Designing a nanobody against an Actinomycetes ABM domain-containing protein

Target, an ABM domain-containing protein from Actinomycetes: MTFAVVSVHSPRAEHRDAVLDSMQRYSGVARSQPGLVWTGVVDDAGGRFVGIAVWENEDAARRAAPALMAEVGDDPFTTWDEHPIDSLRGLLR

Starting nanobody, numbered sequentially along its chain: QVQLVESGGGLVQAGGSLRLSCAVSGRTFRVDAMGWFRQAPGKEREFVAGIILIGWYEYVADSAKGRFTISRDNAKNSVYLQMDSLKPEDTALYYCAATSDNRISGLPKPENYDYWGQGTQVTVSS

Every structure and binding outcome here came from computation rather than experiment.

Mutant 1. With G55L+R103Q+I104P present, the binder's predicted hold on the target loosened, and no reliable pose emerged. In the starting design, CDR3 residue Arg103 lay against target Asp74, while the backbone of binder Ile104 hydrogen-bonded to target Gly73 and Asp74. Proline lacks an amide hydrogen and might have disrupted that pairing, though no swap was isolated. The starting design remained the parent, meaning the best design so far.

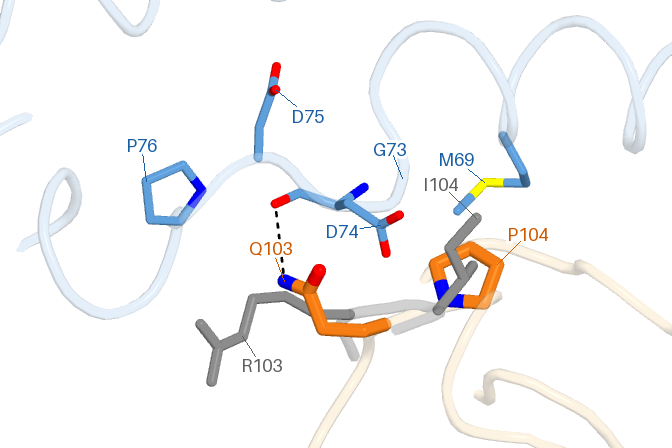
R103Q+I104P near target Met69 and Gly73 to Pro76, with old side chains gray, new ones orange and target residues blue. In every panel, a dashed line is a polar contact in that particular model; only those that persist from model to model count as bonds in the text.

Mutant 2. When I54T+Y57F+R103D was made, modelled recognition deteriorated sharply, leaving no dependable pose. In CDR2, Ile54 had rested on target strand residues Ile85 and Ser87, and binder Tyr57 on target Met69. Threonine offers less nonpolar surface, and an aspartate at binder position 103 could have repelled target Asp74.

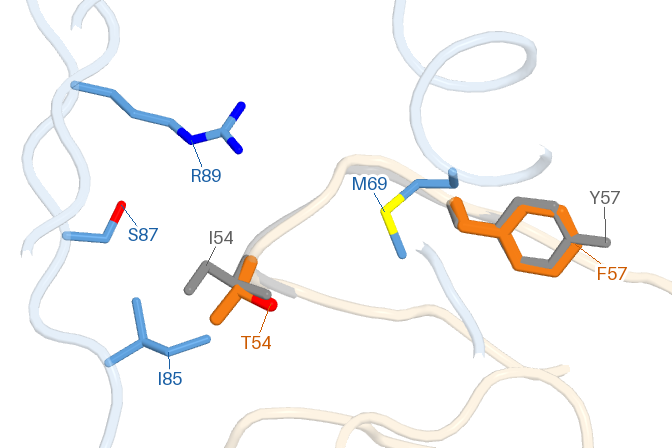
I54T+Y57F laid onto the parent's pose, beside target Met69, Ile85, Ser87 and Arg89.

Mutant 3. R30E+W56N+N102Y was predicted to be a major setback, and the binder could not be placed with confidence. Its Trp56 had covered target Phe3, Ala61, Arg62 and Arg89, a patch probably too broad for asparagine. The other swaps could also have mattered: CDR1 Arg30 had touched target Pro84, and CDR3 Asn102 had grazed the surface.

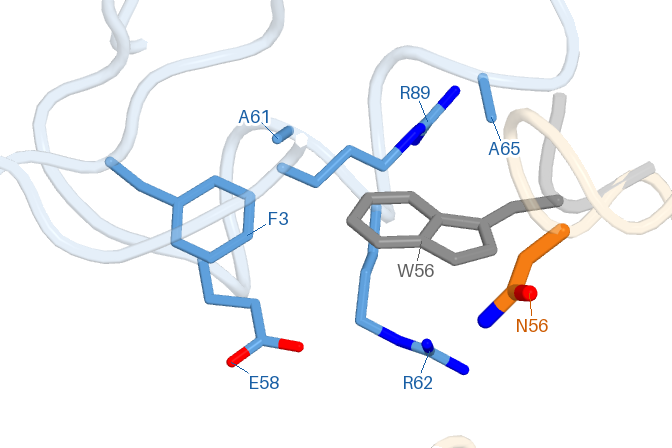
W56N laid onto the parent's pose, among target Phe3, Ala61, Arg62 and Arg89.

Mutant 4. Adding W56G made computed binding much weaker, with no credible pose. This swap isolated binder Trp56. Glycine has no side chain, so the result suggested that the large indole ring anchored CDR2 between target Phe3 and the helix bearing Ala61 and Arg62.

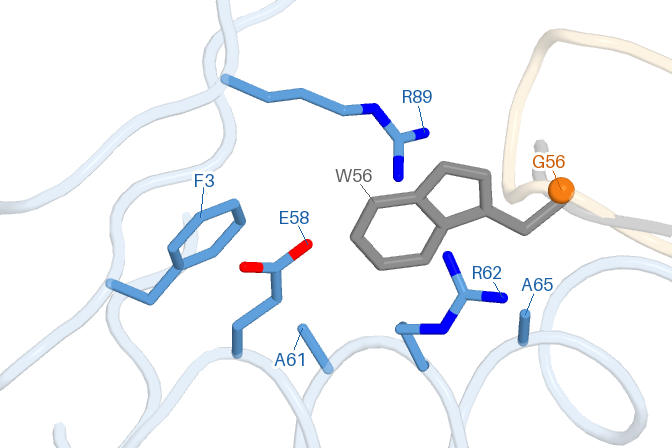
W56G laid onto the parent's pose, among target Phe3, Ala61, Arg62 and Arg89.

Mutant 5. Y57N rendered the binder less potent than the parent in the predictions, and its placement became uncertain. The ring of binder Tyr57 had leaned on target helix residue Met69. Methionine pairs well with aromatic rings, and a short polar amide was probably a poor substitute.

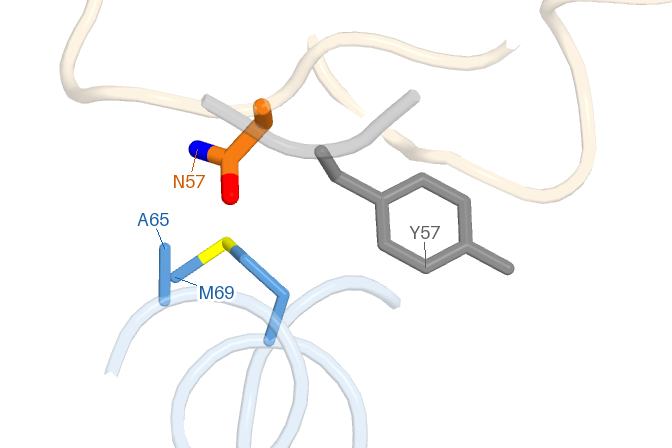
Y57N beside target Ala65 and Met69.

Mutant 6. With G55W present, the predicted hold tightened greatly. Binder Gly55 had only skimmed the target, whereas tryptophan settled against its Met69, Phe77 and Ile85, plausibly burying nonpolar surface. The pose shifted: binder Glu58 gained a salt bridge to target Arg62, binder Ile52 left target Met69, and binder Ile54 moved its backbone hydrogen bond from target Arg89 to Ser87. This mutant became the parent.

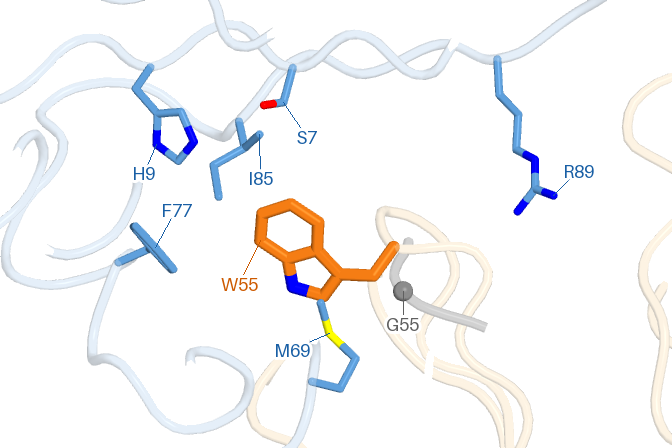
G55W among target Met69, Phe77, Ile85 and Arg89.

Mutant 7. Once L53D was made, modelled recognition improved. CDR2 Leu53 had lacked a stable partner, but aspartate formed a salt bridge and a backbone hydrogen bond with target Arg89, suggesting useful charge pairing. In the shifted pose, binder Ile54 left target Ile85 and Ser87 to bond with Arg89 again, and binder Trp55 reached target Tyr26 and Leu68. The swap was carried forward.

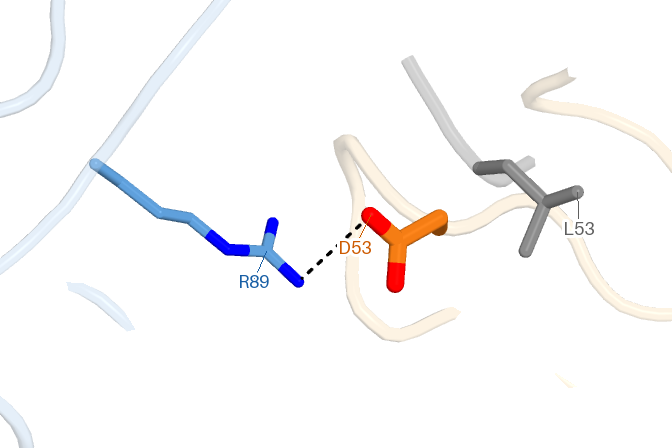
L53D beside target Arg89.

Mutant 8. D32N+D53Y+Y57F was a large computed setback. Binder Tyr53 lost both links to target Arg89, and the neighboring backbone bond from Ile54 vanished too. Binder Phe57 still met target Met69, while binder Asn32 gave up only a faint contact with target Ser87. Losing the charge at position 53 was therefore a plausible, unproven cause.

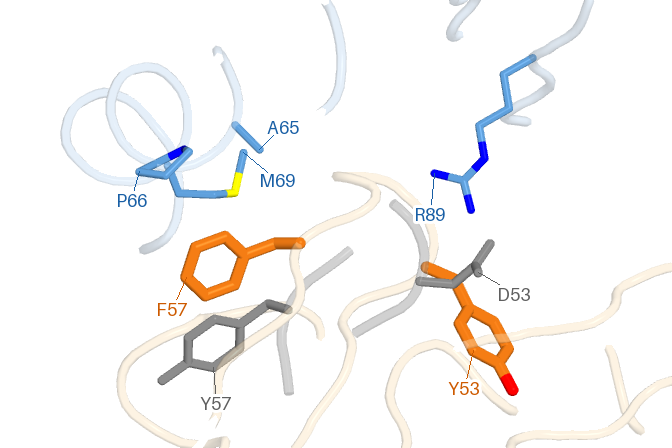
D53Y+Y57F near target Ala65, Pro66, Met69 and Arg89.

Mutant 9. Adding D53N+S100N+D101N made predicted binding weaker. Binder Asn53 kept hydrogen bonds to target Arg89 but, being neutral, formed no salt bridge. The two CDR3 swaps also gave up packing against target Pro84 and Thr78, so the missing salt bridge could not be blamed alone.

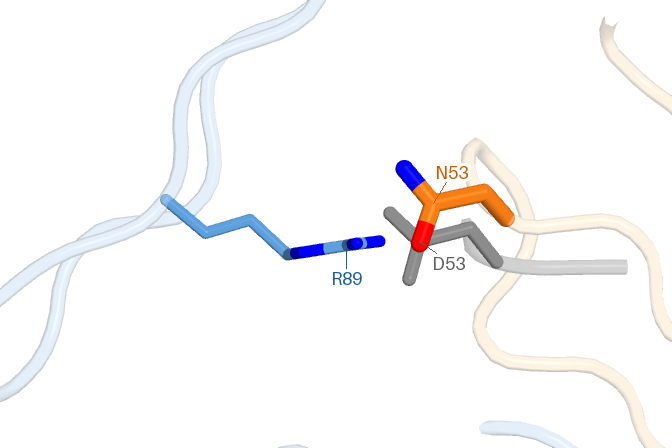
D53N beside target Arg89.

Mutant 10. I104Y left the binder far less potent than the parent in the model. Tyrosine still lay against target Met69 and Gly73, but the backbone hydrogen bonds to target Gly73 and Asp74 disappeared. The pose shifted, separating binder Trp55 from target Leu68 and binder Ser100 from target Pro84. In this parent, the larger ring apparently did not fit without moving CDR3.

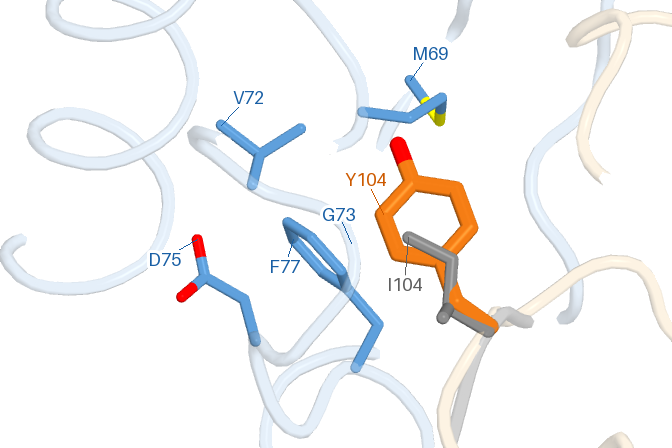
I104Y near target Met69, Val72, Gly73, Asp75 and Phe77, with the parent laid onto the new pose.

Mutant 11. With R30K+I54V+S100N present, the computed hold loosened. Binder Val54 touched target Ile85 but lacked the backbone bond to Arg89, and contact with target Pro84 passed from binder position 100 to Lys30. Binder Trp55 traded target Tyr26, Leu68 and Val72 for Phe77 and Ile85, perhaps a less favorable seat.

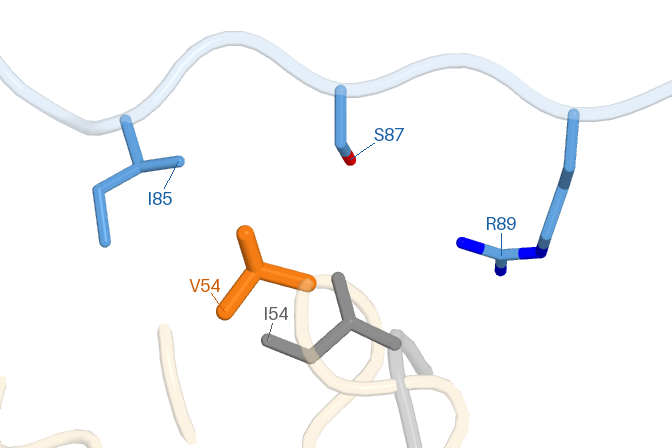
I54V near target Ile85, Ser87 and Arg89.

Mutant 12. When R30S was made, predicted recognition deteriorated. Binder Arg30 had merely brushed target Asp86, and serine found no lasting partner. Binder Trp55 again moved from target Tyr26, Leu68 and Val72 to Phe77 and Ile85, although the contacts did not explain how a CDR1 swap caused this.

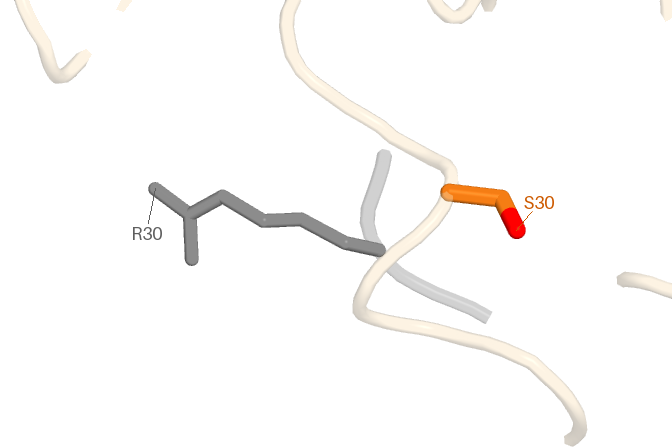
R30S with the parent laid onto the new pose and no target residue close enough to draw.

Mutant 13. R30S+D32L+I104Y was a predicted improvement. Neither Ser30 nor Leu32 in CDR1 steadily touched the target. Binder Tyr104 lost isoleucine's backbone bond to target Gly73, but kept the one to Asp74 and lay against target Met69, Gly73 and Asp74. Since R30S and I104Y had each hurt alone, Leu32 or the combination may have changed how the loops sat; D32L was never tried separately. All three swaps entered the parent.

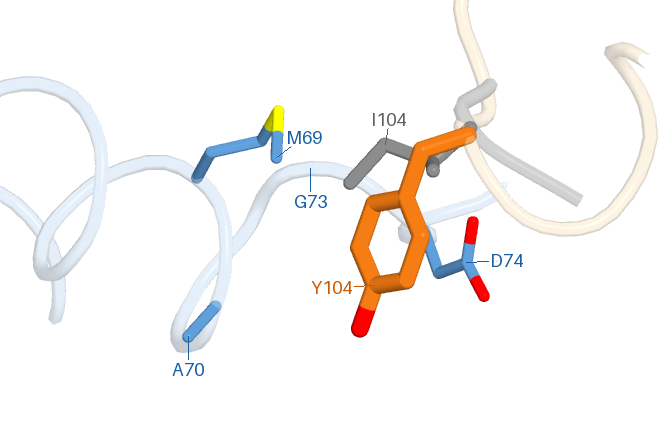
I104Y near target Met69, Ala70, Gly73 and Asp74.

Mutant 14. Adding I54W+D101S+S105R made modelled binding much weaker, with no trustworthy pose. Binder Ile54 had bonded to target Arg89, binder Asp101 had touched target Thr78, and binder Ser105 had hydrogen-bonded to target Asp74. Tryptophan and arginine may have been too bulky for these sites, despite arginine's complementary charge.

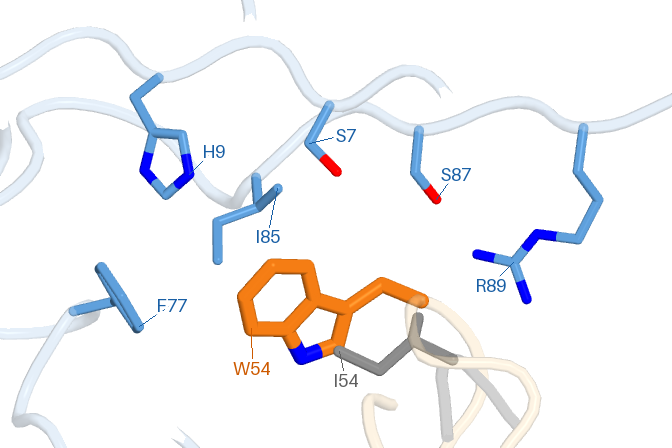
I54W near target Phe77, Ile85, Ser87 and Arg89.

Mutant 15. P108T rendered the binder far less potent than the parent in the predictions. Neither residue at this CDR3 position made a persistent target contact, yet binder Ile54 lost its backbone bond to target Arg89. Proline's rigidity might have supported the loop's shape, but direct contacts did not explain so large a loss.

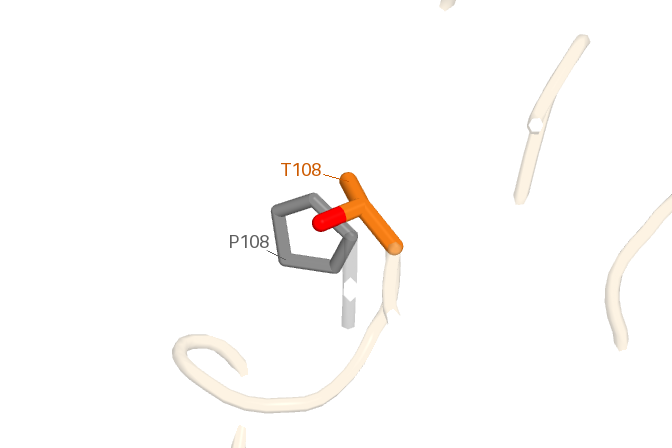
P108T, with no target residue close enough to draw.

Mutant 16. With V31P+D53F+S100K present, the predicted hold loosened greatly. Binder Phe53 and Ile54 no longer bonded to target Arg89, binder Lys100 left target Pro84, and binder Pro31 lost valine's glancing contacts. The result again fitted a preference for an acid at position 53, without isolating it.

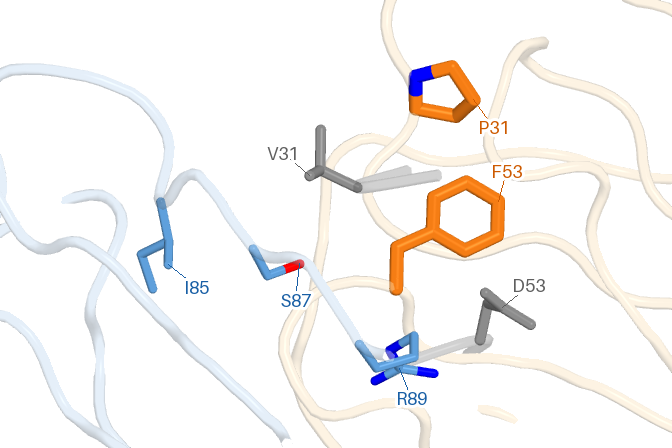
V31P+D53F near target Ile85, Ser87 and Arg89.

Mutant 17. When D53S+Y57K+S105G was made, computed recognition deteriorated severely. Binder Ser53 kept the backbone bond to target Arg89 without the salt bridge, and binder Lys57 still reached target Met69. Binder Gly105 and Tyr104 lost the hydrogen bonds to target Asp74. New contacts from binder Phe29 to target Asp86 and Ser87 apparently could not offset losses at both polar sites.

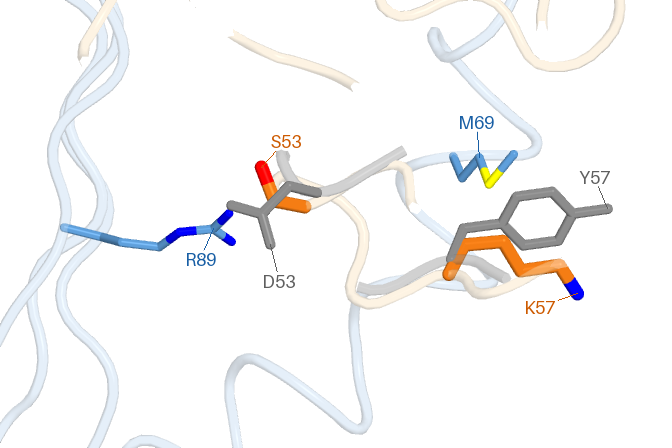
D53S+Y57K beside target Met69 and Arg89.

The best design was mutant 13, which carried R30S+D32L+L53D+G55W+I104Y and was predicted to bind far better than the start: QVQLVESGGGLVQAGGSLRLSCAVSGRTFSVLAMGWFRQAPGKEREFVAGIIDIWWYEYVADSAKGRFTISRDNAKNSVYLQMDSLKPEDTALYYCAATSDNRYSGLPKPENYDYWGQGTQVTVSS

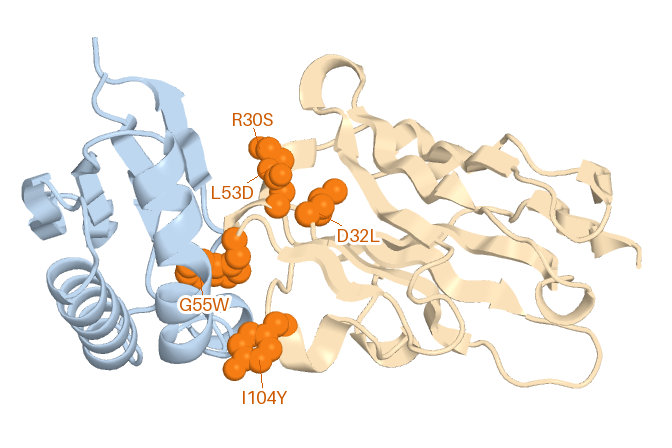
The final complex, with the target pale blue, the binder pale orange and side chains that differ from the start as orange spheres.

For this target, the predictions favored an aromatic CDR2 with an acid beside it. Binder Trp55 covered target Tyr26, Leu68, Met69 and Val72; binder Trp56 spanned target Phe3, Ala61, Arg62, Ala65 and Arg89; and binder Tyr57 rested on target Met69. Target Arg89 was best met by the binder's Asp53 and the backbone of its Ile54.

In CDR3, they favored hydrogen bonds to target Asp74 from a small polar Ser105 and the backbone at position 104, with binder Arg103 alongside and binder Ser100 and Asp101 touching target Pro84 and Thr78. That evidence came mostly from combined swaps, and tyrosine at 104 was favored only together with Ser30 and Leu32.

The predictions argued against shrinking the binder's CDR2 aromatics, removing the charge at Asp53, disturbing the bonds to target Asp74, or assuming that a binder residue without target contacts, such as Pro108, was free to change.